The target was the type-4 uracil-DNA glycosylase from Blastocatellia.

Target sequence: MRDIGVGNLPSPSTSSSSDRTIQSTTTSPISKAPSGPPNKSEPPRPSANQNALFSAISDAAGQADISLEAIRTDIGDCTRCKLSECRTNIVFGEGNPNAELMFVGEGPGADEDRTGRPFVGRAGQLLDRMIEAMKLKREDVYIANVVKCRPPGNRTPERDETATCEPFLFRQIALIKPSVIVTLGLPAFQCLLKTNESMSRSRGVWREWNGIKVMPTFHPAYLLRSPDKKRETWEDLMKVMEALNISV

Starting minibinder sequence: MAIRFSREERRGLSTPFALMLYFLYGPDEEYTEEEEEEDLEEAAYYAENEEDRRRFLRMLRRLRQ

Here is the predicted structure of the unmutated complex.
Amino acid sequence: MRDIGVGNLPSPSTSSSSDRTIQSTTTSPISKAPSGPPNKSEPPRPSANQNALFSAISDAAGQADISLEAIRTDIGDCTRCKLSECRTNIVFGEGNPNAELMFVGEGPGADEDRTGRPFVGRAGQLLDRMIEAMKLKREDVYIANVVKCRPPGNRTPERDETATCEPFLFRQIALIKPSVIVTLGLPAFQCLLKTNESMSRSRGVWREWNGIKVMPTFHPAYLLRSPDKKRETWEDLMKVMEALNISV
Amino acid sequence: MAIRFSREERRGLSTPFALMLYFLYGPDEEYTEEEEEEDLEEAAYYAENEEDRRRFLRMLRRLRQ
């Protein structure tokens, strides 16, 4: 369920100002065919509700969430969804609270669950190499996932699980206010943008989410076993560097 | 077959071009057998296409035998 019981939002912010922003930020300026409000083969859901939620959170975050630590405290030893039953550690996210660049994955794997840190296994080590190739350090960026608990058996998180957890990601984004988000792997992109687009159609193409530029690219776990795809990912990251005014 | 960088070369990779080359062509990480299994599971999960996914699943089956 994408409707979010967000009792953890810091105040009744969901009612404020969201109307105007939503329409301009949701999508490409498409028009008829793909935008047709979902009345064709029914993408289950227009994404407007999520944009409205983010806008309300974003407006309120400057007033309610004073720090990433406050958001983490609100999460607590979370039991809001089924993923809490088998996780070892909550993987909140880490990095620069004022980062211009965020990386967003789907959720923790085994090494992340064990350590409580995002992207620290072998895929995370390759992500570190990607960041260094961009002339950045890991501590310059912020790294987070859509869900913060490891799914048992590394299964795909269920929709109710992502809907329950993603408001914390939205609060992190609203607080950090990055210029660019890079989504790592198709599931993170589809969750954030509420889309069913394929990777071949979306990878390397700028998208916009609530006024923030989004670059979807391959997940580093795939790159470890398909190094021929590293060139395509590098092309994507060069576009990100350009948007951040980092010379390539 | 893969380009390898020594520890000293990695420490000396301060130029932007060298860091790019390290990302594109740097050595594969060393694996234990358990780590290789986990990596293959994740690679299959995030595979761009069915051909790669099936390839990784075949490799995983071989590893488990």

All structures and shifts in binding described here were computed, and none was verified experimentally.

## Trial 1

Tyr25Glu, Glu29Ser and Leu40Gln scored far below the starting design, which remained the parent sequence. Binder Tyr25 had hydrogen-bonded to target Arg231, the Glu29 backbone to target Arg122, and Leu40 had rested against target Arg225. The variant could not be placed reliably, leaving the cause unresolved.

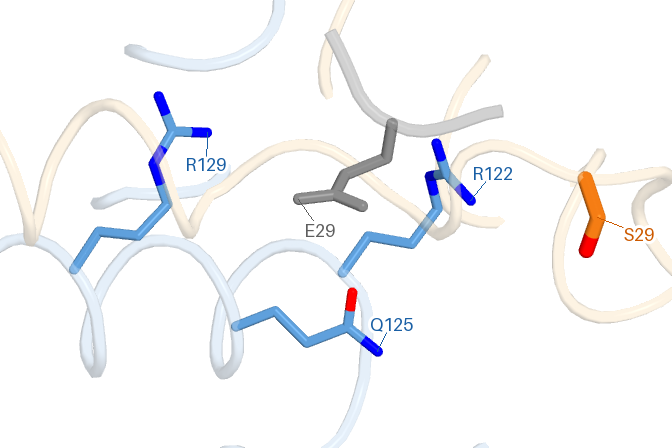
Glu29Ser is overlaid on the parent pose near target Arg122 and Arg129, with the old side chain gray, the new one orange and target residues blue. The close-ups each come from a single predicted structure, whose polar contacts are dashed; the description keeps to bonds found in a majority of the models.

## Trial 2

Tyr22Asp in helix 2 and Tyr46Val in helix 3 were expected to reduce affinity sharply. Asp22 replaced aromatic packing against target Arg129 with a salt bridge. Val46 kept target His219 but exchanged Pro187 for Tyr222. The added charge pair apparently could not compensate for losing the broad rings.

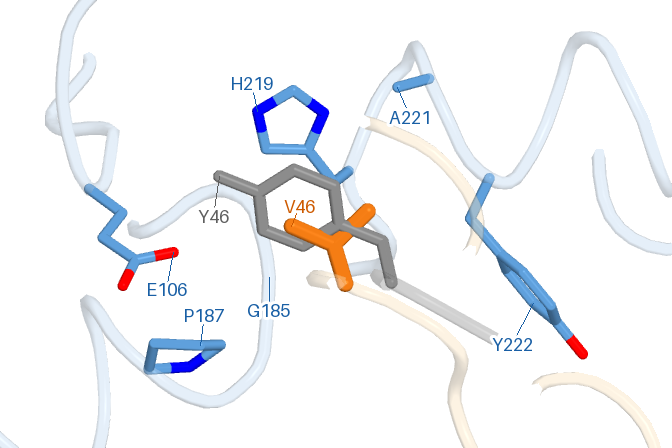
Tyr46Val is shown with target Pro187, His219 and Tyr222.

## Trial 3

With Glu35Gln, Glu42Gln and Ala47Glu, the binder scored far below the parent sequence. In helix 3, Glu35 had grazed target Arg122 and Glu42 had met Ala221, while loop residue Ala47 lay against target Tyr222. No dependable complex emerged to show which change mattered.

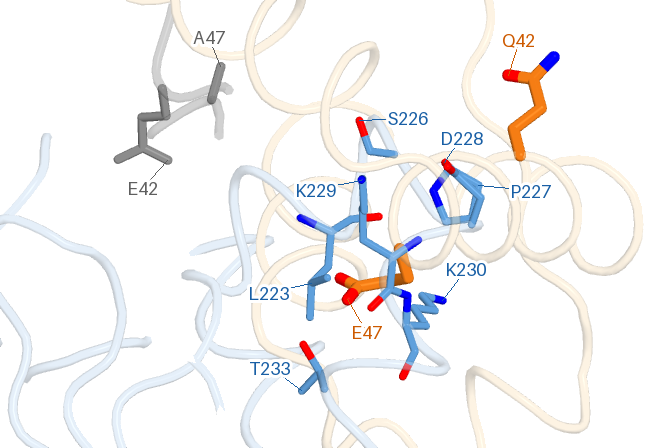
Glu42Gln and Ala47Glu are overlaid on the parent pose, with target Ser226, Asp228 and Lys229.

## Trial 4

A large reduction in affinity was expected from the loop changes Glu30Met and Ala47Leu. Binder Glu30 had only brushed target Arg122, and the variant's placement was uncertain. Both larger replacements of Ala47 had now accompanied steep losses, suggesting limited room beside target Tyr222, although neither was tested alone.

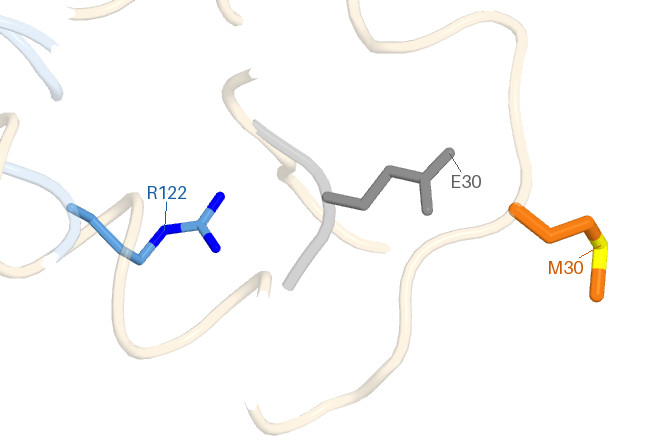
Glu30Met is overlaid on the parent pose beside target Arg122.

## Trial 5

Tyr31Glu with Ala43Val scored far below the parent sequence. The loop tyrosine had lain against target Arg122 and Arg225, and Ala43 in helix 3 also touched Arg225. Branched valine suits helices less well than alanine and may have crowded this contact, but no reliable binding mode was available for comparison.

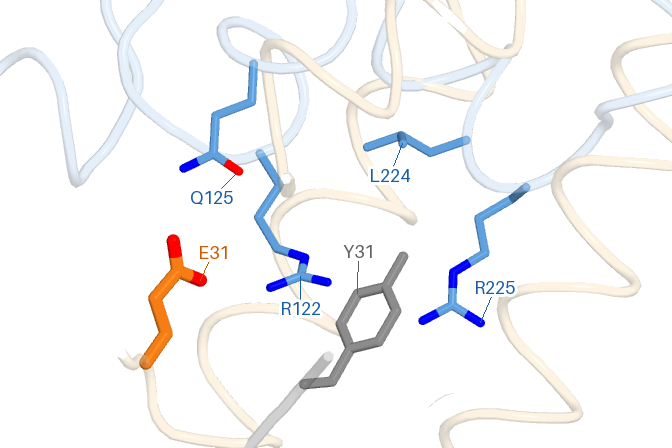
Tyr31Glu is overlaid on the parent pose near target Arg122 and Arg225.

## Trial 6

Tyr31Glu, now paired with Glu48Asp, was expected to enhance affinity, and both changes entered the parent sequence. Glu31 formed salt bridges with target Arg122 and Arg225, where tyrosine had offered only packing, although binder Glu36 lost its bridge to Arg225. The shorter Asp48 retained target Phe218, Tyr222 and Lys229 and added a backbone hydrogen bond to Tyr222. Charge complementarity plausibly helped, and the result pointed to Ala43Val as the likelier liability in trial 5.

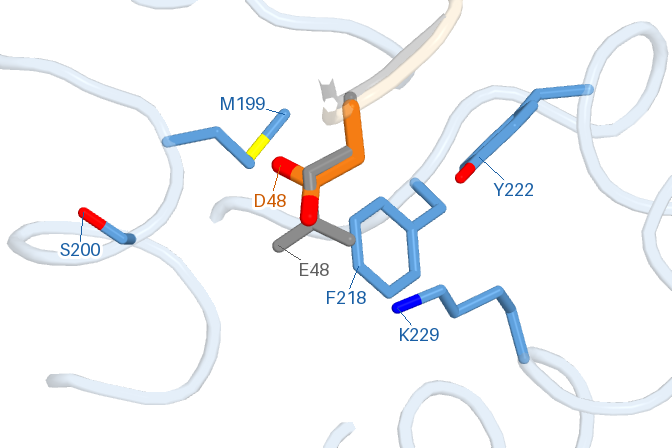
Glu48Asp is shown with target Phe218, Tyr222 and Lys229.

## Trial 7

Leu40Phe and Asn49Glu scored below the new parent sequence. Phe40 met target Arg225 as leucine had. In the loop, Glu49 gained a salt bridge to target Lys229 while binder Asp48 lost its own, so the extra acid seemed merely to relocate an interaction.

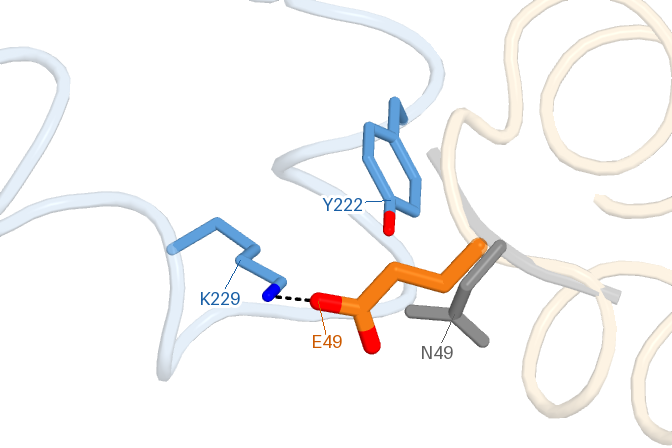
Asn49Glu is shown beside target Tyr222 and Lys229.

## Trial 8

The loop changes Asp28Asn and Asp48Tyr left predicted affinity essentially unchanged and were not retained. Asn28 traded salt bridges with target Arg129 and Lys230 for a hydrogen bond to Arg129. Tyr48 gave up the bridge to target Lys229 but reached Met199 and Ser200. Wider packing may have offset the lost charge pairs.

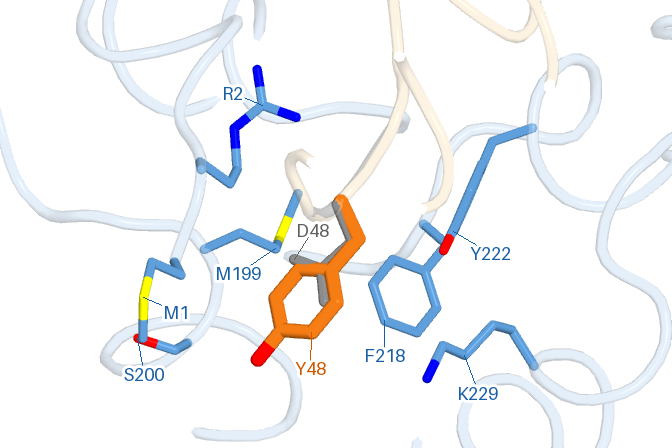
Asp48Tyr is shown with target Met199, Ser200, Phe218 and Tyr222.

## Trial 9

Together, Phe23Leu, Ala43Pro and Asp48Pro were expected to reduce affinity greatly. Phe23 in helix 2 had nestled among target Leu126, Met130, Leu223 and Trp234, a hydrophobic patch that leucine might fill less fully. Proline could also have distorted helix 3 at position 43, and at 48 it removed the acid facing target Lys229. Without a trustworthy model of the complex, these explanations remained tentative.

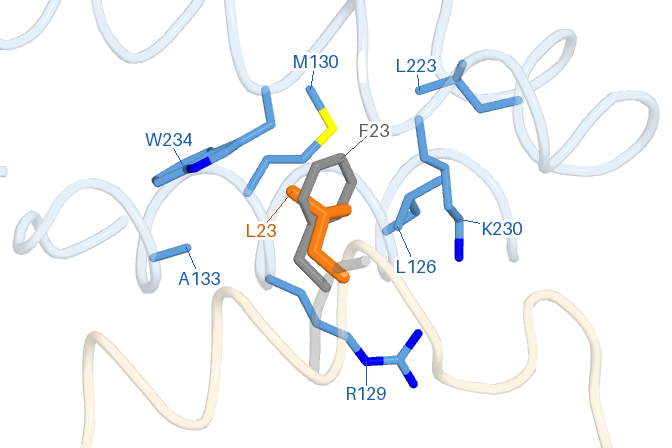
Phe23Leu is shown among target Leu126, Met130, Leu223 and Trp234.

## Trial 10

Glu42Leu and Tyr45Lys in helix 3 scored above the parent sequence and were carried forward. Leu42 kept target Ala221 and added packing against Asn154. Lys45 replaced the tyrosine's hydrogen bond to target Glu106 with a salt bridge and bonded to the Asn154 backbone. A more positive helix face probably suited this acidic site, though the two contributions were not separated.

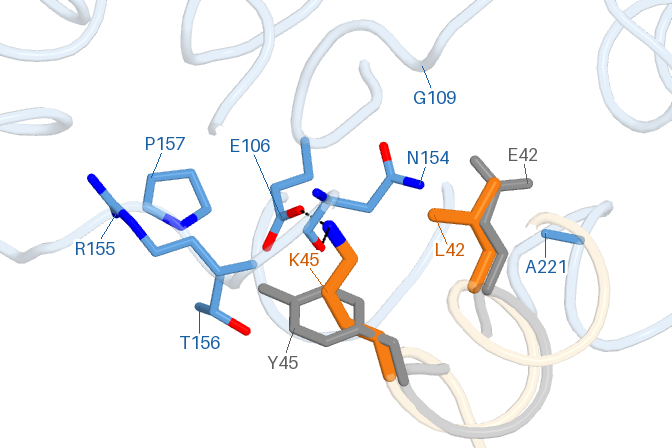
Tyr45Lys and Glu42Leu are shown with target Glu106, Asn154 and Ala221.

## Trial 11

Leu19Glu, Met20Val and Phe56Ile scored about level with the parent sequence, which was kept. Glu19 put a like charge beside target Glu132, where leucine had packed, while Val20 preserved contact with target Trp234. In helix 4, Ile56 lost target Tyr222. New hydrogen bonds from binder Arg55 to target Arg225 and Ser226 may have balanced these costs.

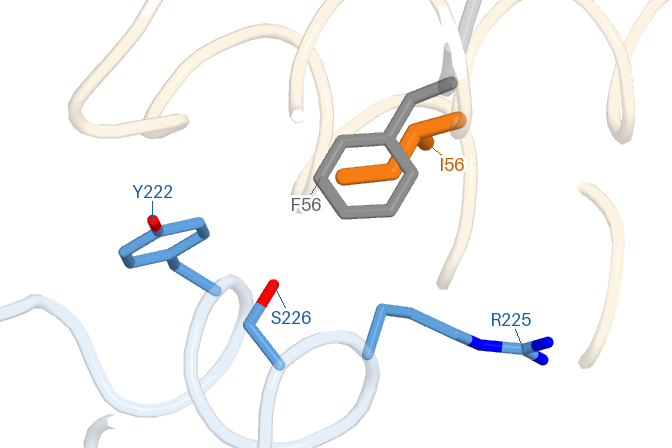
Phe56Ile is shown with target Tyr222, Arg225 and Ser226.

## Trial 12

Met20Val, Pro27Glu and Asp28Tyr were expected to enhance affinity, and all joined the parent sequence. Val20 still touched target Trp234, and Glu27 made a backbone hydrogen bond with target Arg129, which proline had scarcely reached. Tyr28 surrendered the salt bridge to Arg129 but spread across target Leu126, Arg129 and Leu224 and hydrogen-bonded to Lys230. A closer-fitting loop may have outweighed the losses, which included the bond from binder Tyr25 to target Arg231.

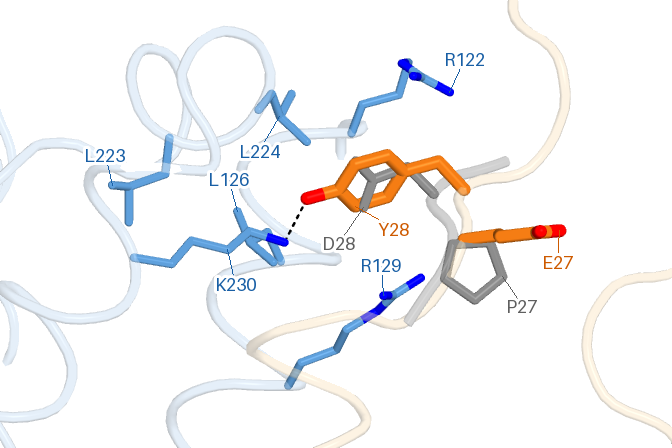
Asp28Tyr and Pro27Glu are shown with target Leu126, Arg129, Leu224 and Lys230.

## Trial 13

The helix 3 pair Glu35Arg and Glu41Asn scored below the parent sequence. Asn41 preserved the hydrogen bond to target Asn154. Arg35 left target Arg122 and formed a salt bridge with Asp111, but lay near target Arg114. That repulsion, and the lost bridge from binder Asp39 to target Arg225, possibly explained the decline.

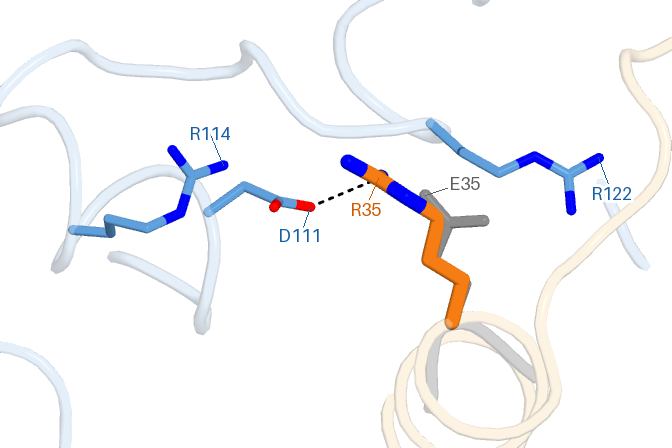
Glu35Arg is shown with target Asp111, Arg114 and Arg122.

## Trial 14

No clear shift in affinity was expected from Leu19Phe, Leu42Arg and Phe56Ile, and they were not adopted. Phe19 still met target Glu132. Arg42 exchanged contact with target Ala221 for a salt bridge to Glu112 and a hydrogen bond to the Gly107 backbone, while Ile56 again lost target Tyr222. Gains and losses appeared to cancel.

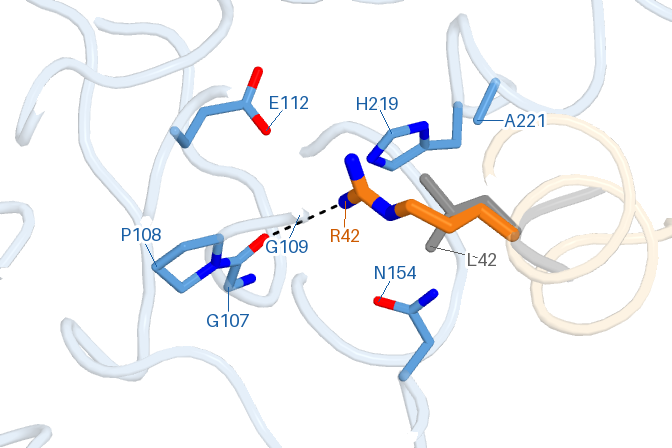
Leu42Arg is shown with target Gly107, Glu112 and Asn154.

## Trial 15

Gly26Asp, Glu27Trp and Phe56Met scored below the parent sequence. Met56 maintained the contacts with target Tyr222 and Arg225. Both altered loop residues, however, lost their backbone hydrogen bonds with target Arg129, and binder Tyr28 lost its bond to target Lys230. The loop may have needed glycine's flexibility or accommodated tryptophan poorly.

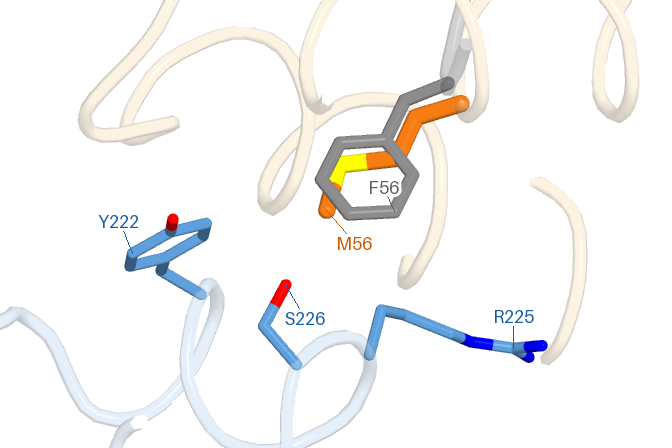
Phe56Met is shown with target Tyr222, Arg225 and Ser226.

## Design preferences

The best design came from trial 12 and scored far above the start. It carried Met20Val, Pro27Glu, Asp28Tyr, Tyr31Glu, Glu42Leu, Tyr45Lys and Glu48Asp.

Final sequence: MAIRFSREERRGLSTPFALVLYFLYGEYEEETEEEEEEDLELAAKYADNEEDRRRFLRMLRRLRQ

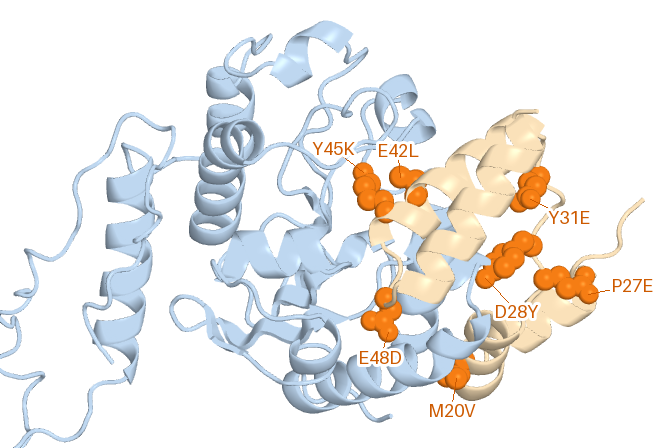
The final complex is shown with the target pale blue, the binder pale orange and the changed side chains as orange spheres.

Because changes came in groups, preferences at single positions remained inferences. The predictions favored aromatic binder residues at 22, 23 and 28, around target Leu126, Arg129 and Trp234, and at 46, against target Pro187 and His219. They favored acids at 31 and 39 facing target Arg122 and Arg225, lysine at 45 facing target Glu106, and leucine or arginine at 42. Position 48 accepted aspartate or tyrosine beside target Phe218 and Tyr222. They argued against replacing the small alanines at 43 and 47, placing arginine at 35, or disturbing the loop backbone at 26 and 27 that held target Arg129.